# Interface mutations in a minibinder against BdrN

The target was the bacterial protein BdrN.

Target sequence: MVWLNSNSAGKQNYLELRLNAPKGERILLDFNPLKTSDVPNWEAKWKDWHCYNNPLRIYLQDYEILLPYFKKIYPLVDASDGTLRQELDFCFDNWIEKNDWLKIIDEIENNLEHNLEHVSDSERKFLSDFIKWLKEALKYTTITVVEGNL

Starting binder sequence: LTFKIRDPGGPLPKRIFDLFDRVLDELPDITEEEAEAIIVDNFTEKDRESARAAFKNMKARRQ

Folding the sequences together gives this model.
């Protein structure tokens, strides 16, 4: 089941994608697909982006592996409120739309194909697993909310 | 009395978390006005919006 019903919102089974983060790290990002609807994004309820069954969890140190690719989509207009953001912020909910996600996927695939960055084999697997999850999520949503826990 | 970031060279999320984890451990009832003074003392203008958001969220989670 891709989406939990509204009575089970927030009772998600998080998938952890972990490589370098220490066991005690408490700072993280949760990648939560928004359930599409006819209402504008600013009217979305908390449950509408807490009902994807298997959101992705990435800890602070492992986000460093993604950082070069996220830099490519910033500055961007946040899809929830129209605010111009300069970078992803662990202290906010970061509403990123499909076209920006497709650019991130494109940049990662190009780097993996051409070895433009000298990433280790384990970092290559991490990036591959990230875009695999992301491609699956994009079958069901046009927005994934990156929820910082600060 | 005075709270200072211990590792000012670290990434911003870590600097914010480490500061406010200590602040809220010692002063769990600190007001937003009192926290603002700590924020101004420890962060440049560009980082203060993030620090304020984190303080509110971390305090709320402890209650």
């Amino acid at each position: 089941m891709v989406w939990l019903n509204s009575n089970s919102a927030g009772k998600q089974n998080y998938l952890e994608l972990r490589l370098n983060a220490p066991k005690g790290e408490r700072i993280l990002l949760d990648f939560n697909p928004l359930k599409t609807s006819d209402v504008p994004n600013w009217e979305a309820k908390w449950k509408d982006w807490h009902c994807y069954n298997n959101p992705l969890r990435i800890y602070l140190q492992d986000y460093e592996i993604l950082l070069p690719y996220f830099k490519k989509i910033y500055p961007l207009v946040d899809a929830s409120d129209g605010t111009l953001r300069q970078e992803l912020d662990f202290c906010f909910d970061n509403w990123i739309e499909k076209n920006d996600w497709l650019k991130i996927i494109d940049e990662i695939e190009n780097n993996l194909e051409h070895n433009l960055e000298h990433v280790s084999d384990s970092e290559r697997k991490f990036l591959s697993d990230f875009i695999k999850w992301l491609k699956e999520a994009l079958k069901y949503t046009t927005i994934t909310v990156v929820e910082g826990n600060l | 009395l005075t709270f200072k970031i211990r590792d000012p060279g670290g990434p911003l999320p870590k600097r914010i978390f480490d500061l406010f984890d200590r602040v809220l451990d010692e002063l769990p009832d600190i007001t937003e006005e009192e926290a603002e003074a700590i924020i101004v003392d420890n962060f440049t203008e560009k980082d203060r919006e993030s620090a304020r958001a984190a303080f509110k969220n971390m305090k709320a989670r402890r209650q």

Every structure described here, and every gain or loss in binding, was computed rather than measured.

## The helices facing target I27 and F92

In trial 1, P13R+F17H was predicted to weaken binding greatly relative to the starting design, the initial reference. On binder helix 1, P13 had rested against target L60 and F90, and F17 against target R26, I27 and L150. The variant could not be placed reliably on the target. Charged or polar replacements probably suited this largely hydrophobic surface poorly.

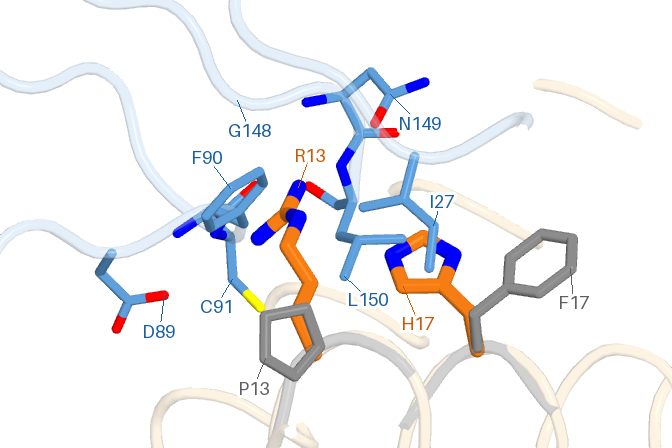
P13R+F17H overlaid on the reference pose near target I27, F90 and L150, with old side chains gray, new ones orange and target residues blue. These views use one predicted model apiece and draw its polar contacts as dashes; the text goes by what most predictions agree on, which may be fewer bonds.

Against the reference, R48Q+A53G in trial 2 was predicted to bind far more weakly. On binder helix 3, R48 had made no lasting contact, while A53 had touched target F92. No dependable binding mode emerged. Glycine removes alanine's methyl group and tends to destabilize helices, either of which may have contributed.

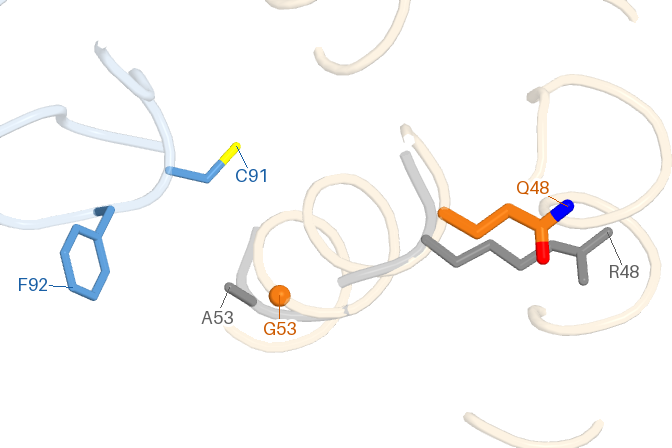
R48Q+A53G with target C91 and F92.

For the F17W+S50E variant in trial 3, predicted affinity declined sharply. Binder S50 had hydrogen-bonded to target D89 and lain against C91, but the variant's position was uncertain. Glutamate would bring a negative charge toward D89, and tryptophan might crowd the site that binder F17 had occupied.

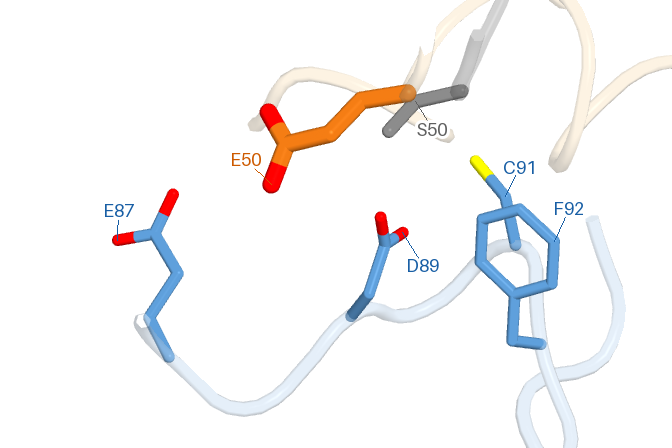
S50E overlaid on the reference pose near target E87, D89 and C91.

Predicted affinity after F17Y+R61T in trial 4 was reduced. Binder Y17 kept target I27 and L150 but lost R26, as did the salt bridge from binder D21. On helix 3, R61 had touched target N149 and hydrogen-bonded to its backbone, whereas the shorter threonine made no stable contact. Binder N57 gained a bond to that backbone, apparently without compensating.

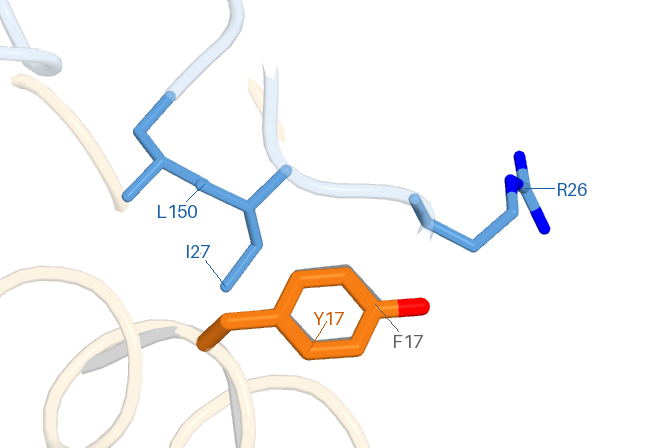
F17Y with target R26, I27 and L150.

In trial 5, K14R+F17Y was predicted to strengthen binding, and the variant became the reference. On helix 1, R14 kept lysine's salt bridge to target E25 and its packing with I27 and L60, while Y17 kept phenylalanine's partners. Binder I16 gained contact with target L150, and binder D21 lost its salt bridge to target R26. Since F17Y had also appeared in trial 4, the difference lay in gaining R14, retaining R61, or both.

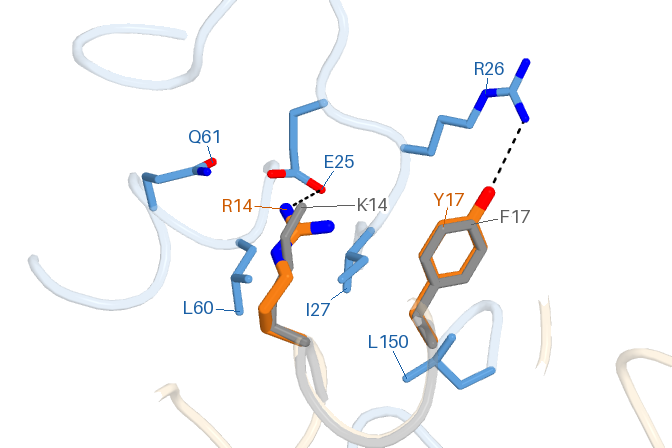
K14R+F17Y with target E25, R26, I27, L60 and L150.

## The surface around target C91 and L150

Compared with the new reference, S50A+A53P in trial 6 gave much weaker predicted binding. The complex had no well-defined arrangement. Alanine lacks the hydroxyl that suited binder S50 to target D89, and a proline opposite target F92 could have distorted helix 3.

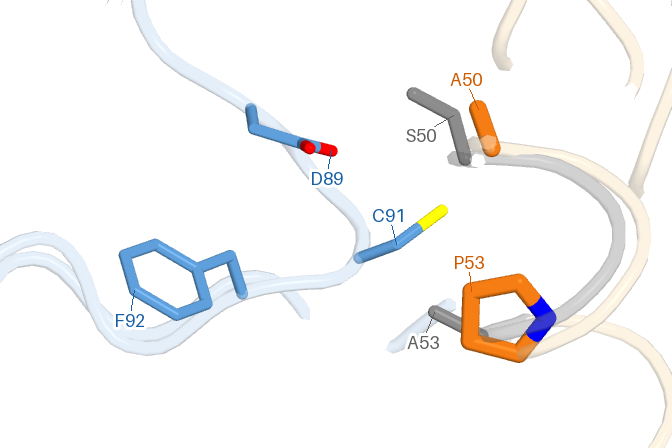
S50A+A53P with target D89, C91 and F92.

For I16K+A53Y in trial 7, computed affinity fell steeply. The new contacts could not be established. Lysine would put a charge where binder I16 had met the hydrophobic target L150, and tyrosine would need much more room beside target F92 than alanine had.

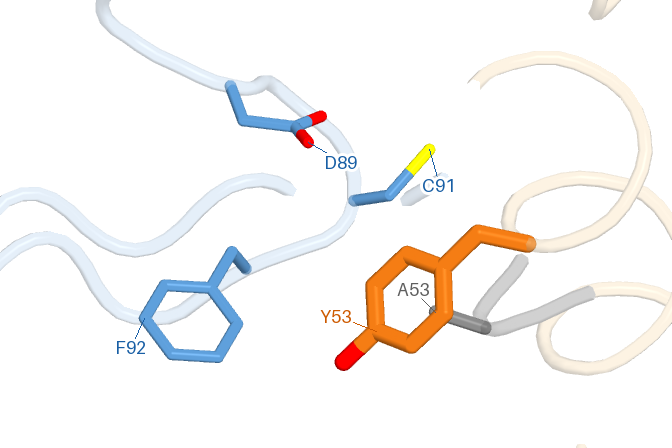
A53Y with target D89, C91 and F92.

Predicted affinity after P13M+I16F in trial 8 was greatly reduced, and the binder's placement was unreliable. Both helix 1 positions remained nonpolar, so hydrophobicity alone seemed insufficient. The shape of P13 against target L60 and F90, or of I16 against target L150, may have mattered too.

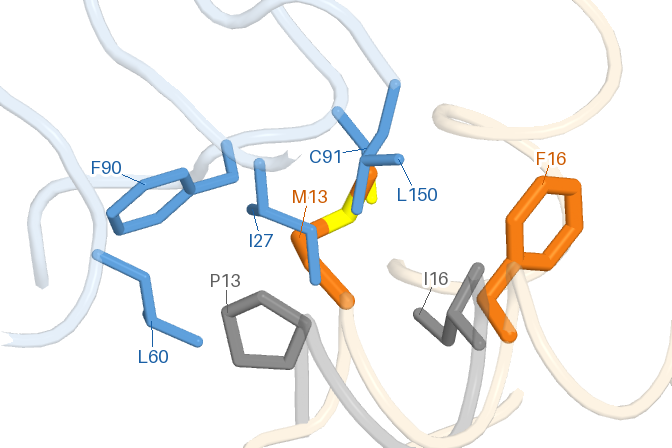
P13M+I16F overlaid on the reference pose near target L60, F90 and L150.

In trial 9, P11E+A54N was predicted to weaken binding severely. Binder P11, in a loop, had only grazed target L60, whereas A54 on helix 3 had nestled against target C91 and L150. No trustworthy pose was found. Asparagine may have been too large and polar for that space, though losing proline could also have loosened the loop.

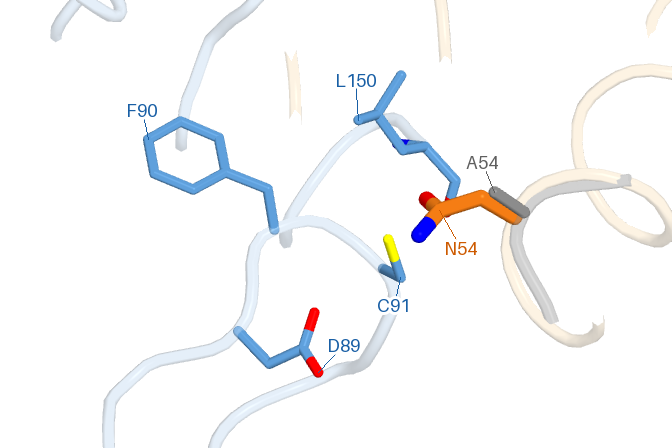
A54N overlaid on the reference pose near target C91 and L150.

## Contacts with target E25, F92 and the C-terminus

Relative to the reference, R14K+R61L in trial 10 was modelled as a far weaker binder. The pose shifted, and binder K14 lost the salt bridge to target E25, only brushing I27 and L60. Leucine could not replace the hydrogen bond from binder R61 to the target N149 backbone. Target L150 also lost its packing with binder I16 and its backbone bond to binder N57. Lysine had reached E25 in the starting design, suggesting that its contacts depended on the rest of the interface.

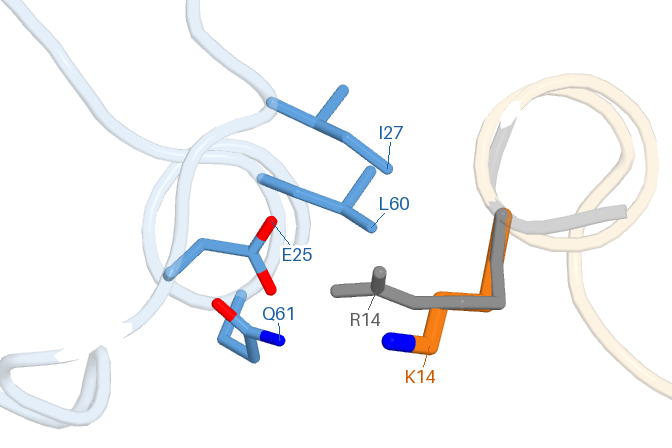
R14K with target E25, I27 and L60.

For E49A+A54L in trial 11, predicted affinity dropped sharply, and the docking was uncertain. Shortening binder E49 on helix 3 probably removed its packing against target F92. Leucine, although hydrophobic, may have overfilled the space between the helix and target C91 and L150.

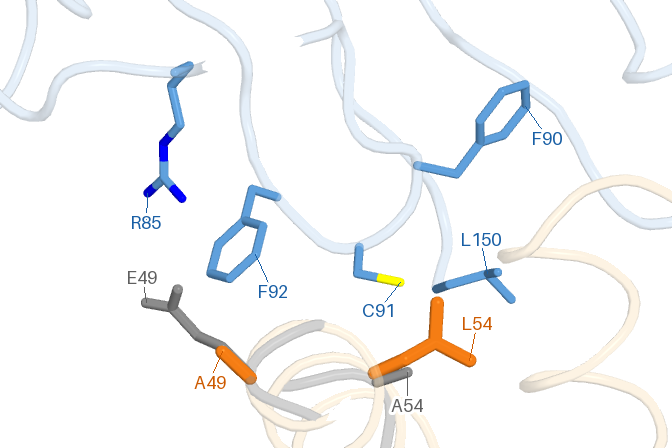
E49A+A54L overlaid on the reference pose near target C91, F92 and L150.

Computed affinity after T2N+R14E in trial 12 was reduced. Binder loop position 2 had no persistent target contact before or after. Binder E14 still touched target I27 but left L60, and it set a like charge beside target E25 in place of the salt bridge. Binder I16 also lost target L150. Charge repulsion was a plausible cause of the decline.

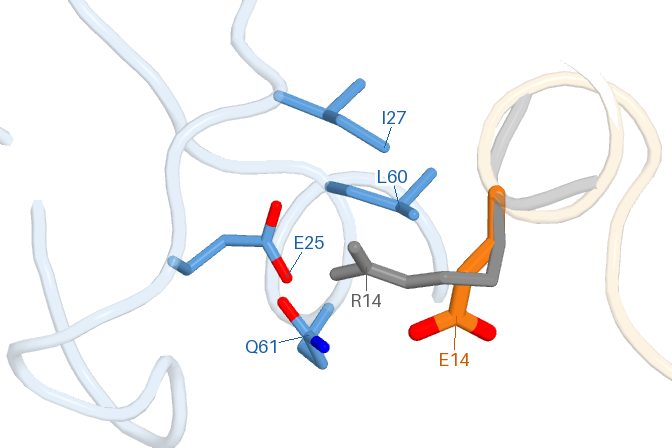
R14E with target E25, I27 and L60.

In trial 13, Y17F+A53F was predicted to weaken binding greatly. The contacts did not explain this: binder F17 still met target R26, I27 and L150, and binder F53 still met target F92. The result echoed the other variants that replaced A53, but the loss of the tyrosine hydroxyl could also have contributed.

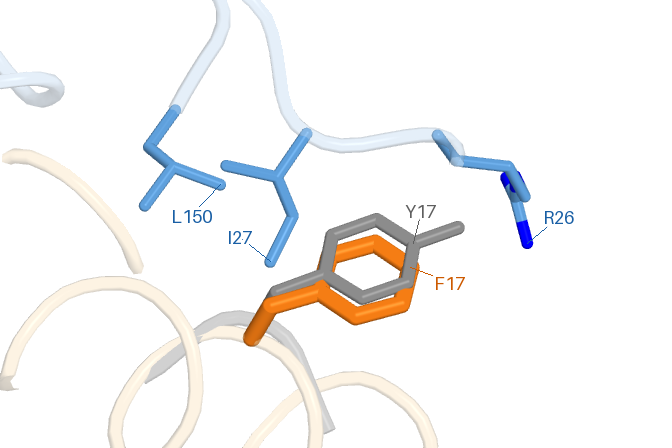
Y17F with target R26, I27 and L150.

Against the reference, I16L+N57Q in trial 14 gave far weaker predicted binding, with no reliable model of the complex. Both original residues had packed against target L150, and N57 had hydrogen-bonded to its backbone. These mutations preserved chemical character but altered branching or length, which suggested a need for precise geometry there.

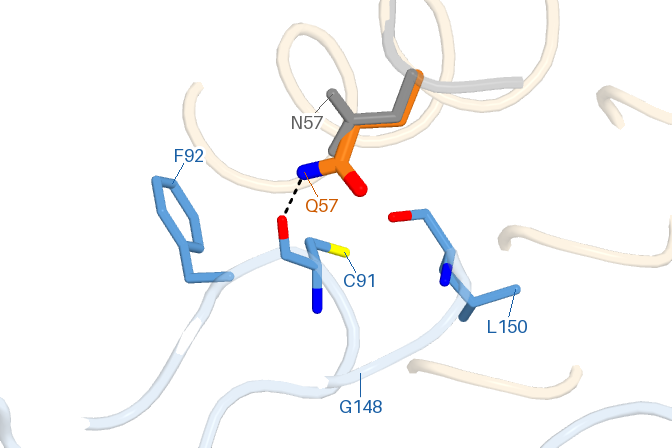
N57Q with target C91, F92, G148 and L150.

For R14K+R61E in trial 15, modelled affinity declined steeply. Binder K14 again lacked the salt bridge to target E25 and only skimmed I27 and L60, while binder I16 lost target L150. Binder E61 hardly reached target N149, and its carboxylate could not donate a hydrogen bond as arginine can.

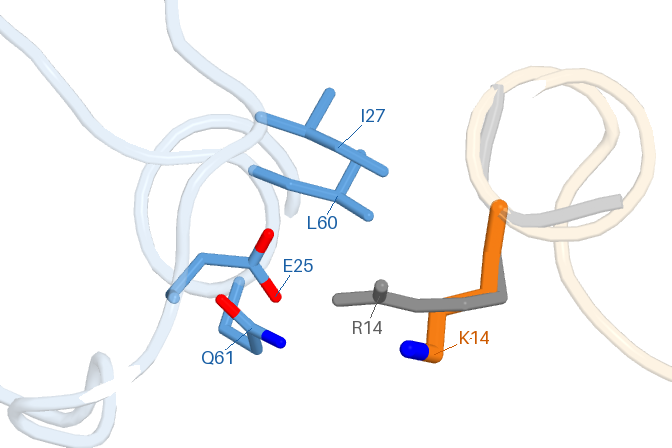
R14K beside target E25, I27, L60 and Q61.

Predicted affinity after S50R+N57D in trial 16 was much lower, and the binding mode was unresolved. Arginine complemented the charge of target D89 but may have been too long for serine's site. Aspartate lacks the amide donor of binder N57, which could have cost the bond to the target L150 backbone.

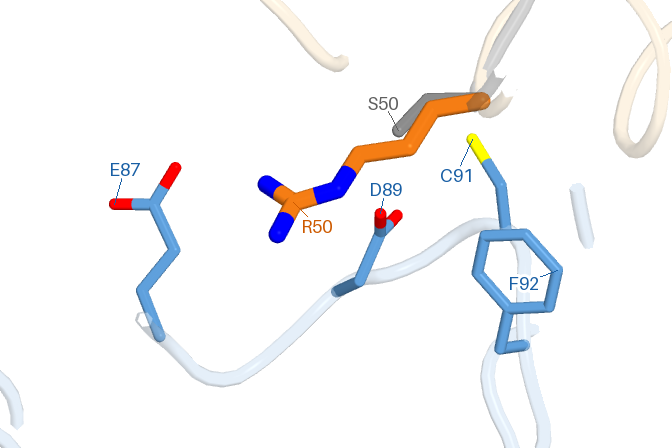
S50R overlaid on the reference pose near target E87, D89 and C91.

In trial 17, R14A+R61N was predicted to weaken binding severely. Binder A14 could form no salt bridge and scarcely reached target I27 and L60, while binder N61 only grazed target N149. Binder I16 lost target L150, although binder N57 gained a bond to the N149 backbone. Trials 10, 15 and 17 all fared worse than the charge reversal in trial 12, which kept R61, suggesting that R61 contributed in its own right.

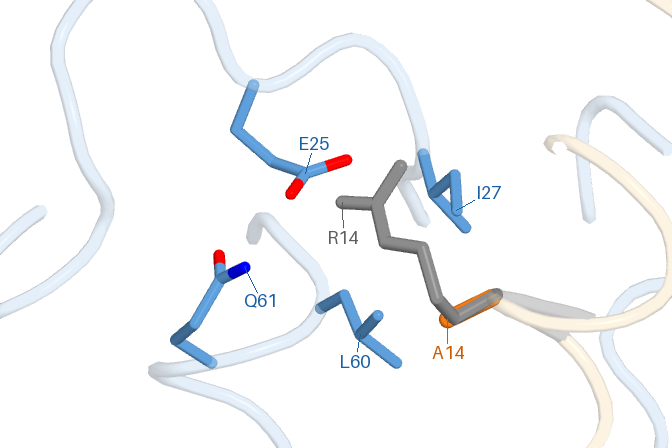
R14A with target E25, I27 and L60.

## Helix 3 and the interface periphery

Compared with the reference, A54H+M58G in trial 18 was predicted to bind more weakly. Binder H54 kept target L150 but lost C91, and G58 gave up methionine's faint contact with L150. Elsewhere, binder S50 stopped packing against C91, binder I16 moved from L150 to C91, and binder E49 gained a salt bridge to target R85. The larger histidine may have forced this rearrangement, and glycine may have loosened the helix.

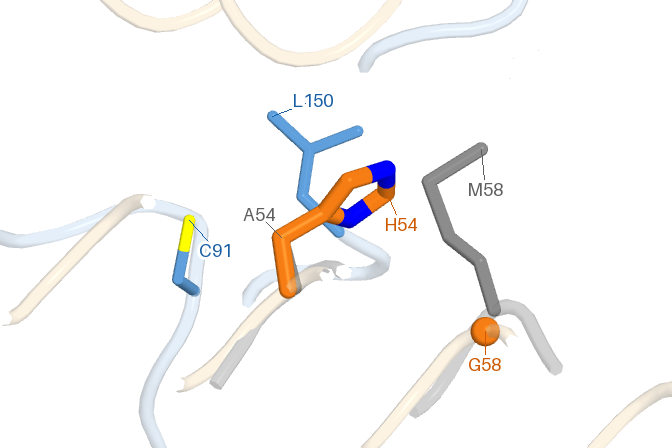
A54H+M58G with target C91 and L150.

For G10A+D21N in trial 19, predicted affinity improved, and both mutations were kept. Neither binder position, 10 in a loop or 21 on helix 1, engaged the target consistently before or after, so the contacts did not explain the gain. Alanine may have stiffened the loop, and replacing D21 cost no salt bridge, since its link to target R26 had already gone.

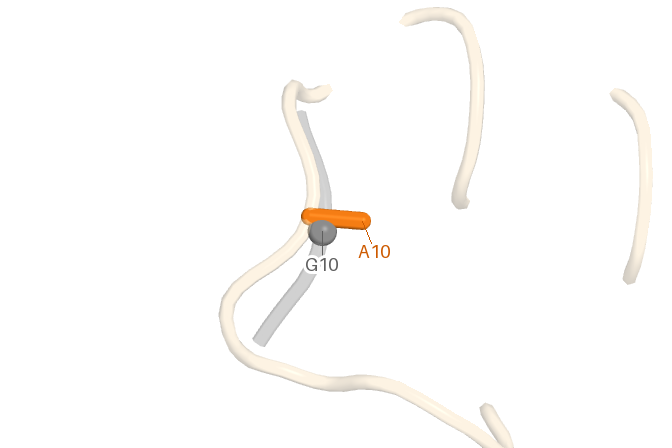
G10A, with no target residue near enough to be drawn.

## The interface favored by the predictions

The best design came from trial 19 and carried G10A+K14R+F17Y+D21N. Its interface was modelled with confidence, and its predicted binding was far stronger than that of the starting design.

Final binder sequence: LTFKIRDPGAPLPRRIYDLFNRVLDELPDITEEEAEAIIVDNFTEKDRESARAAFKNMKARRQ

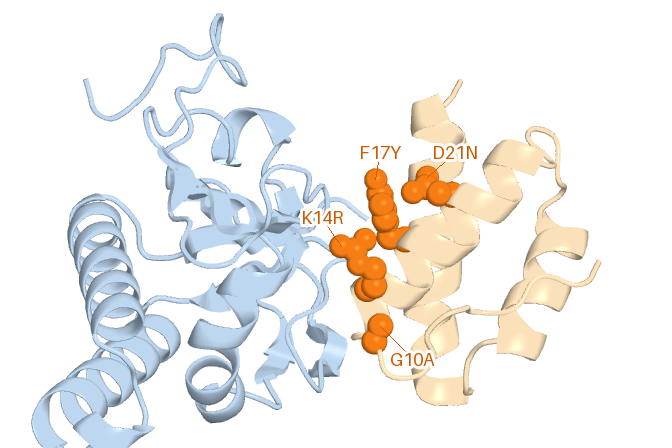
The final complex, with the target pale blue, the binder pale orange and side chains changed from the start as orange spheres.

On binder helix 1, the predictions favored compact P13 against target L60 and F90, and long, positive R14 paired with target E25 and lying against I27. They also favored branched, hydrophobic I16 on target L150 and aromatic Y17 across target R26, I27 and L150.

On binder helix 3, they favored small residues at the closely packed positions: S50 bonding to target D89, A53 against target F92, and A54 against target C91 and L150. Binder E49 added side-chain packing on F92, while the amide of N57 and the long side chain of R61 bonded to the target backbone at L150 and N149, respectively.

The predictions disfavored variants with extra bulk at binder positions 50, 53 or 54, glycine or proline in helix 3, charge at 13 or 16, an acid facing target E25 or D89, or replacement of N57 or R61. Because mutations were always made in pairs, these preferences for individual positions remained inferences.